# Mutating a minibinder against a Paenibacillus CdiI protein

The target is a CdiI immunity protein domain-containing protein from Paenibacillus.

Target sequence: MSKQDEIQFVKDLAELYVRRRNEWSCAIDQVLETEITAANNQVMSSVENFYLADRHQQKASGRWDQMVEFVRLLPNDLKGLVLQEIDRIK

Starting minibinder: MTDEEMDELAEKVAAALKAGDLLEVFRAIKDFAAEATGDPDYDYFEDDDFLDDLFGRYNDERRRRQS

Structure prediction before any mutation:
Amino acid sequence: MSKQDEIQFVKDLAELYVRRRNEWSCAIDQVLETEITAANNQVMSSVENFYLADRHQQKASGRWDQMVEFVRLLPNDLKGLVLQEIDRIK
Amino acid sequence: MTDEEMDELAEKVAAALKAGDLLEVFRAIKDFAAEATGDPDYDYFEDDDFLDDLFGRYNDERRRRQS
């Protein structure tokens, strides 16, 4: 096994993890924004926007939960490497 | 790609990870994606639908063996 191949896989996986976390966080913010708009305006289009944001957030949350579980279920040596790389990306 | 092909990939990945064979994990996923798309340079880390399917199957396999 090449050290270069191991490093590249860990790096790609860590970048995916960070991307999924950011996408989930942004989707949560979008729900909150559309919820506030709907409460303030109380028009049908604003309520529909909240519904669409909520549906999108449910999808992003599922992907994030799946990603978190994937990392949790990794063998311990690999999990440690991935978590270390995730911290470095910050 | 069929459900059977995806199940076989997930089992191969799970076995390779259990053995600590990171090169086999990388090679198995890359070869599978390249064959399925006809593109040897296919970037499967950008394919969210593929990743959803693979990670879901992998997580199910790992939970069944260990939690």

No laboratory measurement lies behind what follows, so every structure and outcome is a computed prediction.

## The binder's first two helices

Could L22F weaken the interaction with the target? Unlikely; predicted binding stays similar, and the starting design remains the incumbent. L22, in the binder's second helix, rests against target E6 and L78, and phenylalanine meets the same residues. The site appears to accept a larger hydrophobic side chain without rewarding it.

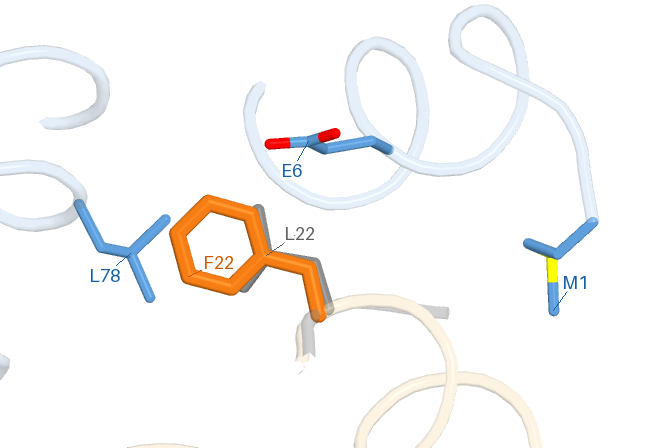
L22F beside target M1, E6 and L78, with the old side chain in gray, the new one in orange and target residues in blue. In every panel, a dashed line is a polar contact in that particular model; some don't hold up in repeat predictions, and the text doesn't count them.

Is K18E+F26H predicted to improve on the incumbent? Yes, it is an improvement, and both mutations carry forward. In the first helix, binder K18 has no lasting contact, whereas E18 grazes target P75. In the second, F26 only brushes target F9, whereas the smaller, more polar H26 settles against it. Binder Y58 also gains a hydrogen bond to the backbone of target L73. A closer fit between the rings may help, but this round cannot divide the credit between the mutations.

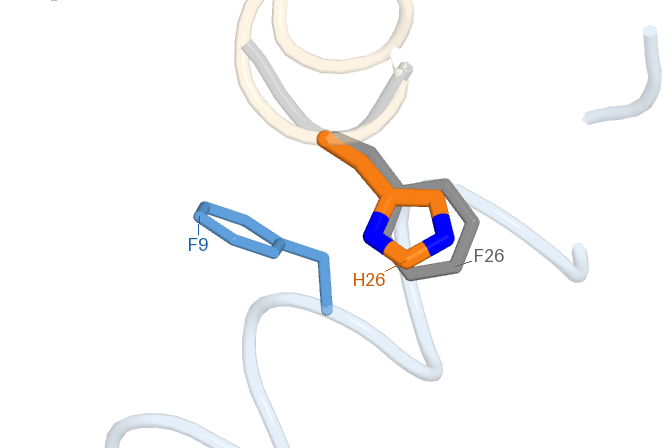
F26H next to target F9.

## The third helix and its neighbors

If D52H+Y58E were built, would it beat the incumbent? Probably not; it is predicted to fall far short. Binder D52 forms salt bridges with target R20 and R63, and its backbone hydrogen-bonds to target Q66. Binder Y58 lies against target F70 and bonds to the L73 backbone. The variant cannot be placed reliably on the target, so its contacts are unknown. Removing an acid beside arginines could hurt, as could putting one beside a hydrophobic ring.

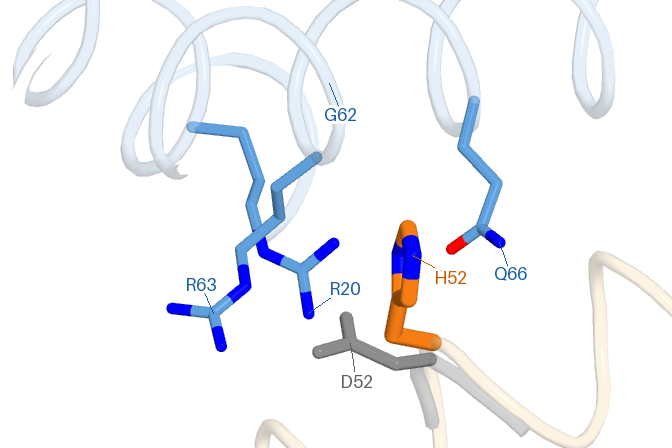
D52H laid onto the earlier design's pose, near target R20, G62, R63 and Q66.

Might R62W loosen the binder's hold? Yes, the modelled interaction is weaker. Binder R62 leans on target L73 and hydrogen-bonds to its backbone. Tryptophan keeps both contacts, although binder Y58 loses its own bond to that backbone. A broad, rigid ring may fit less easily here than a flexible chain, but the contacts do not clearly explain the decline.

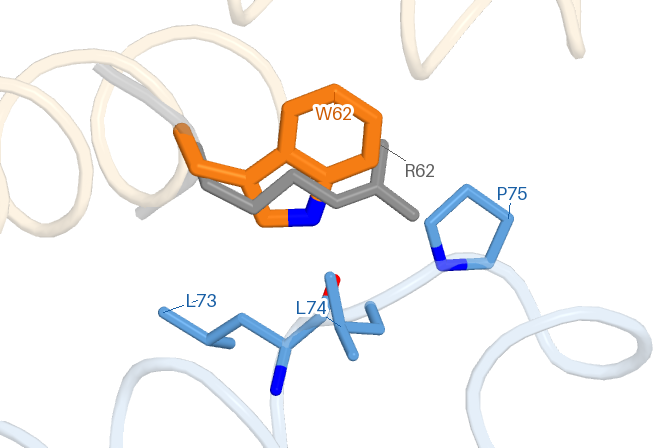
R62W alongside target L73, L74 and P75.

Do the predictions make V25D+R62Y an advance on the incumbent? No, a step backward. Binder V25 sits against target F9, while aspartate finds no stable partner. Tyrosine at binder position 62 still touches target L73 but lacks the backbone hydrogen bond.

Elsewhere, binder L23 reaches target F9, but binder L22 leaves target E6, binder D52 loses its salt bridge to target R20, and binder R63 no longer presses against target E69. An acid is a plausible mismatch for the nonpolar F9 ring, though either mutation could be responsible.

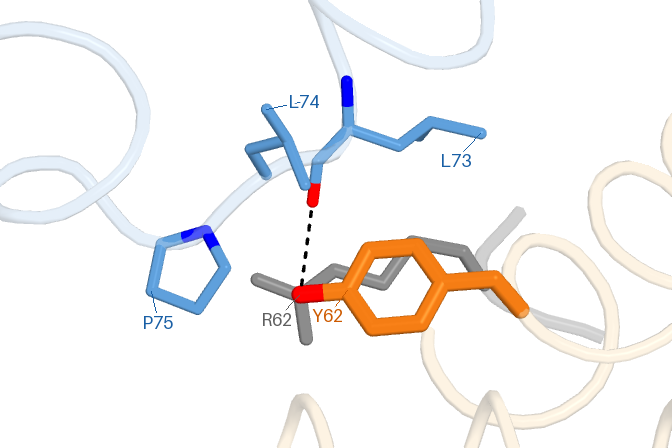
R62Y with target L73, L74 and P75.

Would an F55Y variant outdo the incumbent at binding? Probably not; it is expected to be far worse. Binder F55 nestles among target L16, Q66, M67 and F70, and with tyrosine there, no dependable bound arrangement emerges. The only chemical difference is a hydroxyl group. This suggests a snug, largely hydrophobic pocket that lacks either the room for it or a partner to replace the water it would shed.

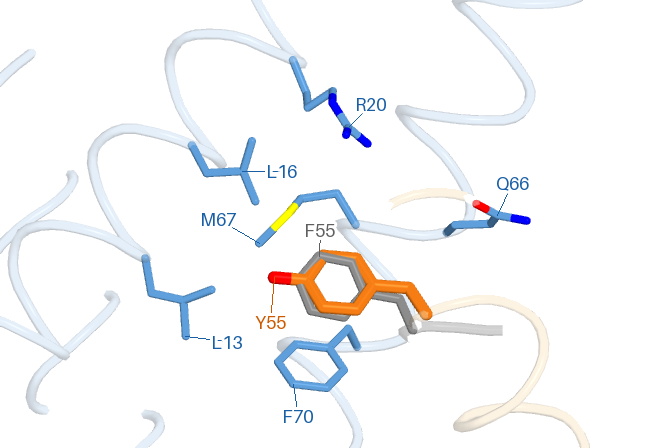
F55Y amid target L13, L16, R20, Q66, M67 and F70.

Could E18M weaken binding? Unlikely; the computed result is about the same, so E18 stays. Glutamate and methionine both merely skim target P75. Since a charged and a nonpolar side chain serve equally well, binder position 18 probably lies too far toward the rim to contribute much.

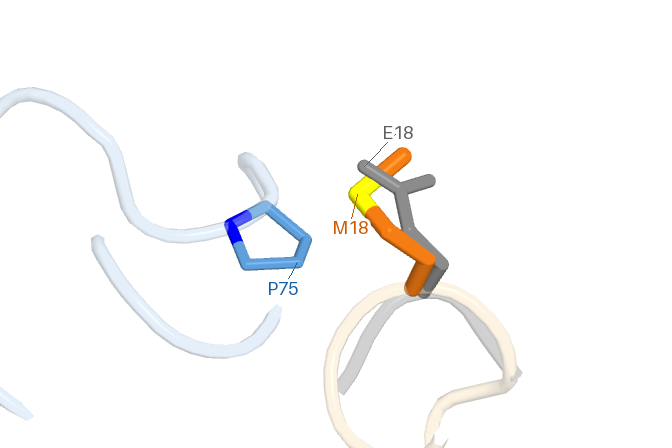
E18M near target P75.

Is L51Y+F55D expected to be an improvement on the incumbent? No, it is a large step backward. Binder L51 touches target L16, right beside the pocket of target L16, Q66, M67 and F70 that holds binder F55. The variant yields no trustworthy pose from which to read new contacts. Trading a sheltered ring for a small charged group is likely costly, in keeping with F55Y, but the effect of the bulkier Y51 cannot be separated out.

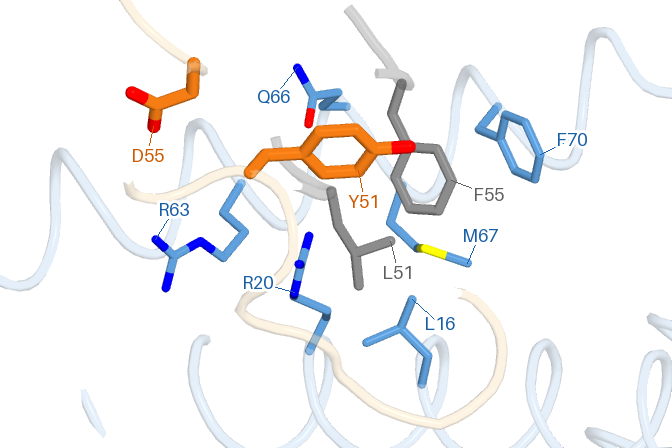
L51Y+F55D laid onto the earlier design's pose, with target L16, R20, R63, Q66, M67 and F70.

Assuming the binder carried R63K, would it beat the incumbent? Probably not; they are predicted to be even, and arginine stays. Binder R63 lies along target E69 and forms a salt bridge with it, and lysine does both too. Binder H26 slips away from target F9 at no evident cost. Either long, positively charged side chain seems to suit this glutamate.

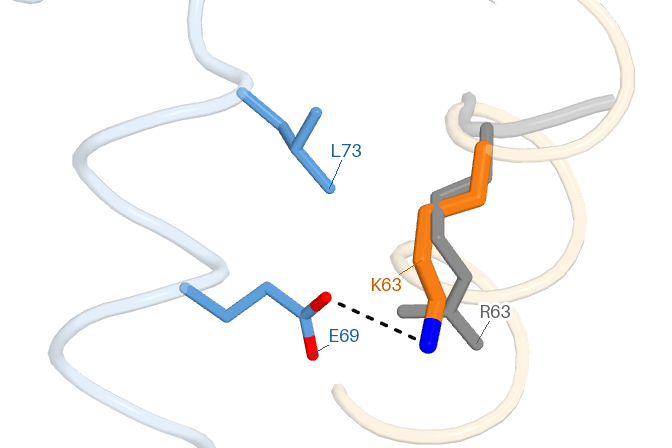
Binder R63K facing target E69 and L73.

## The loop before the third helix

Could F45I weaken the interaction? Yes, it is predicted to do so. From the loop, binder F45 spreads across target F9, D12, L13 and L16, while its backbone hydrogen-bonds to target R19. Isoleucine keeps the backbone bond and the D12 contact but loses the hydrophobic partners. Binder H26 also parts from target F9, and binder Y58 loses its bond to target L73. Being nonpolar is apparently not enough here without the reach of the ring.

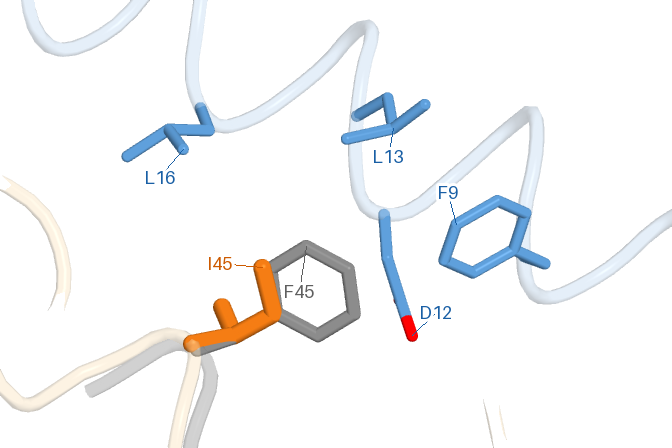
F45I opposite target F9, D12, L13 and L16.

## Polar contacts along the third helix

Does N59Y come out ahead of the incumbent in the predictions? No, they are roughly equal, and N59 is kept. Binder N59 hydrogen-bonds to the backbone of target Q66 and fits against target E69, F70 and L73. Tyrosine retains that bond, adds another to the F70 backbone, and rests on target Q66 and E69.

Meanwhile, binder L17 shifts from target P75 to F70, and binder D52 loses its links to target R20 and Q66. The gains and losses may simply cancel.

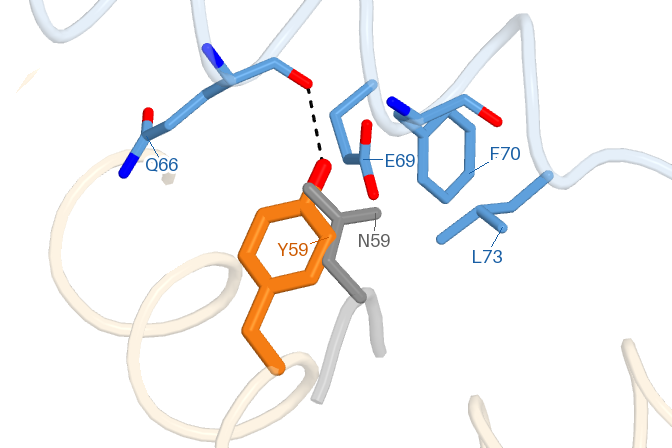
N59Y among target Q66, E69, F70 and L73.

Were R62S built, would it bind better than the incumbent? Probably not; the two are modelled as even, so R62 remains. Serine still touches target L73, but the hydrogen bonds from binder positions 62 and 58 to the L73 backbone both disappear. Those bonds therefore seem to matter little, which also makes the lost Y58 bond a poor explanation for the R62W result.

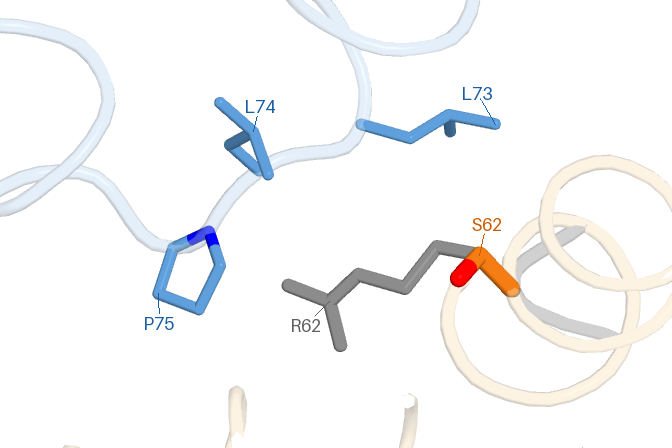
R62S beside target L73, L74 and P75.

Might D52T cost the binder some affinity? Unlikely; predicted binding is similar, and the incumbent stands. The aspartate's salt bridges with target R20 and R63 give way to a hydrogen bond from threonine to R20, and the backbone bond to target Q66 survives. The charge may be dispensable because binder D48 already pairs with both arginines and binder D49 with target R63.

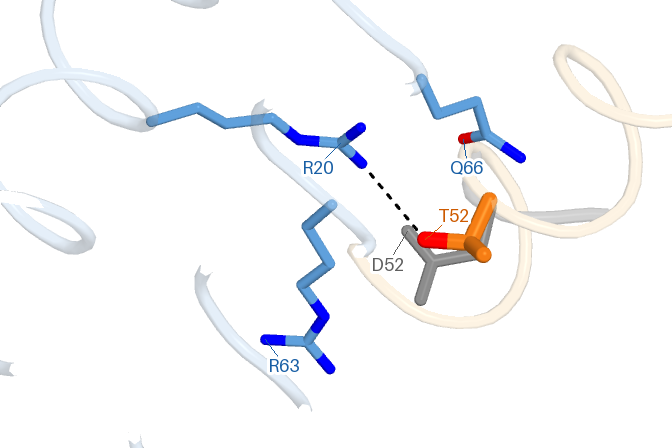
D52T near target R20, R63 and Q66.

## The first helix and the loop

Is L17G+F45N predicted to improve on the incumbent? No, it is a setback. Binder L17 rests on target P75, which glycine hardly reaches. Asparagine at binder position 45 touches and hydrogen-bonds to target D12 and keeps the backbone bond to R19, but gives up target F9, L13 and L16. Binder R63 also stops lying against target E69. As with F45I, lost hydrophobic coverage is a likely cause, although glycine may also destabilize the first helix.

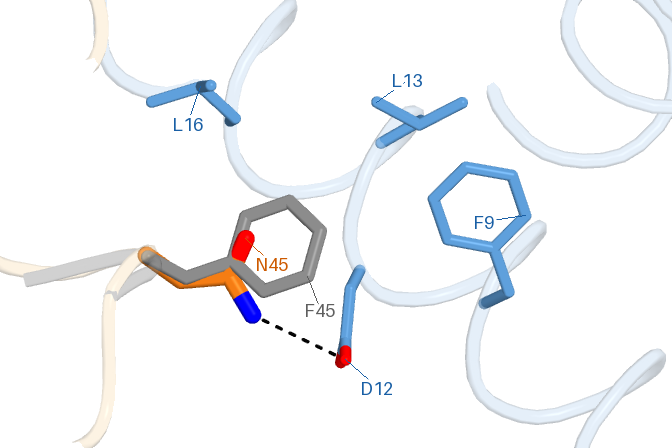
F45N with target F9, D12, L13 and L16.

## The surface around target F70 and L73

Assuming Y58L were made, would it beat the incumbent? Most likely, yes; it is predicted to bind better and becomes the incumbent. Binder Y58 lies against target F70 and bonds to the L73 backbone, whereas leucine only grazes F70. Farther along the helix, however, binder R63 now meets target L73, and binder Q66 hydrogen-bonds to that residue's backbone. The smaller side chain may let the end of the helix sit closer, so the benefit could be indirect.

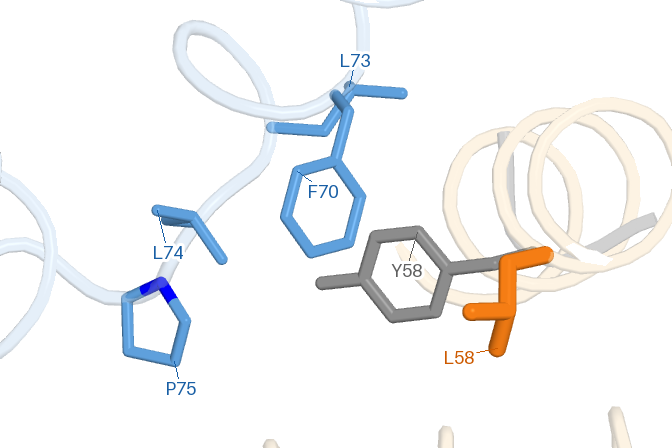
Y58L near target F70, L73, L74 and P75.

Could R62L weaken the interaction with the target? Unlikely; it is predicted to strengthen it, and the mutation carries forward. Leucine gives up arginine's hydrogen bond to the target L73 backbone but lies against both F70 and L73. Binder L17 also gains contact with target F70 and L74. A medium-sized aliphatic group seems to match this hydrophobic patch, where serine may be too small to add anything and aromatic rings too bulky.

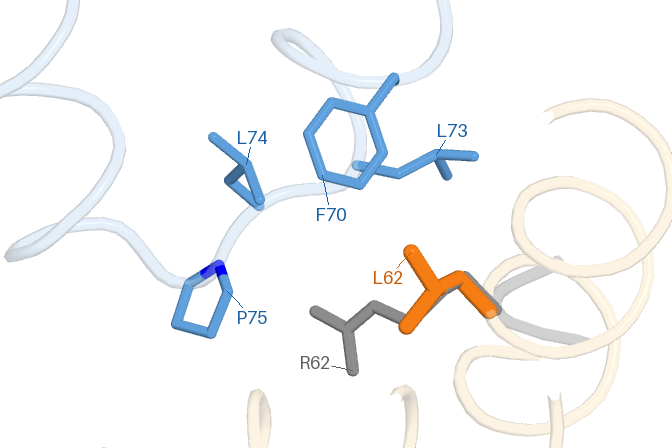
R62L alongside target F70, L73, L74 and P75.

Is N59Q expected to be an improvement on the incumbent? No, it is a large step backward. Glutamine keeps the hydrogen bond to the backbone of target Q66 and the contacts with target E69 and L73, but loses touch with F70. Far away, binder L23 gains contact with target S2 and D5. Holding the same bond with a longer side chain might shift the binder. Yet the larger tyrosine is tolerated in an earlier incumbent, so size alone is no explanation, and the contacts do not account for so steep a drop.

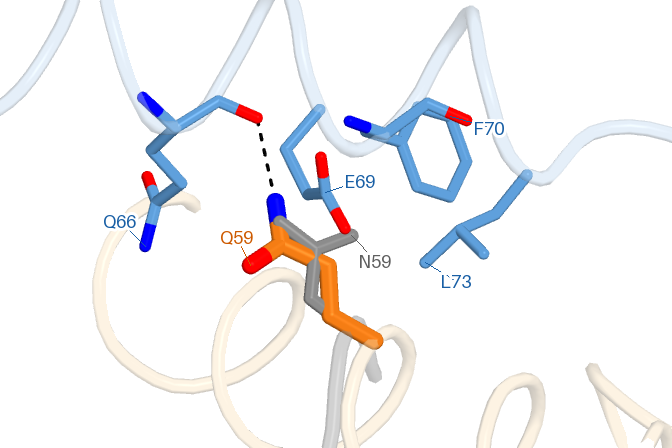
N59Q amid target Q66, E69, F70 and L73.

## The whole interface

The best design overall carries K18E+F26H+Y58L+R62L. It is predicted to bind far better than the start, with a confidently modelled interface.

Final sequence: MTDEEMDELAEKVAAALEAGDLLEVHRAIKDFAAEATGDPDYDYFEDDDFLDDLFGRLNDELRRRQS

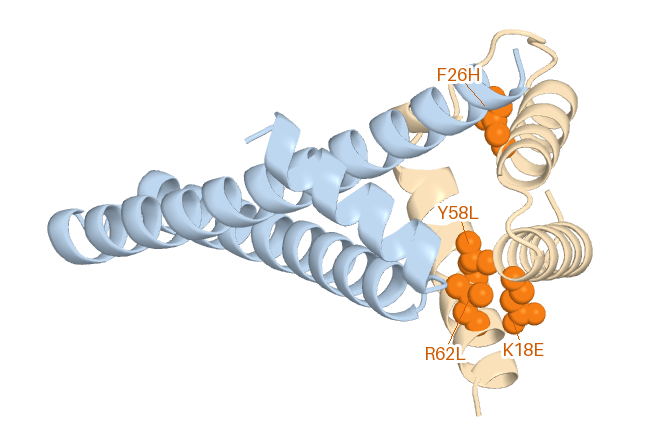
The final complex, with the target in pale blue, the binder in pale orange and side chains that differ from the start as orange spheres.

The predictions favor phenylalanine at binder positions 45 and 55. F45 covers target F9, L13 and L16, and F55 sits between target L16 and F70. Around target F70 and L73, they favor leucine at binder positions 58 and 62, with L17 nearby and asparagine kept at 59. Binder V25 and H26 border target F9, and binder L51 meets target L16, though no round tests these alone.

The polar contacts look more forgiving. Binder D48, D49 and D52 face the target's basic patch of R19, R20, K59 and R63, and threonine can stand in at 52. Arginine or lysine at binder position 63 pairs with target E69. Positions 18 and 22 also have some latitude.

The predictions argue against a hydroxyl or charge at 55, smaller side chains at 45, glutamine at 59 and bulky rings at 62. Acids at 25 and 58 are suspect too, though the evidence comes only from paired mutations. On the whole, they favor well-fitted hydrophobic side chains on this target over additional hydrogen bonds.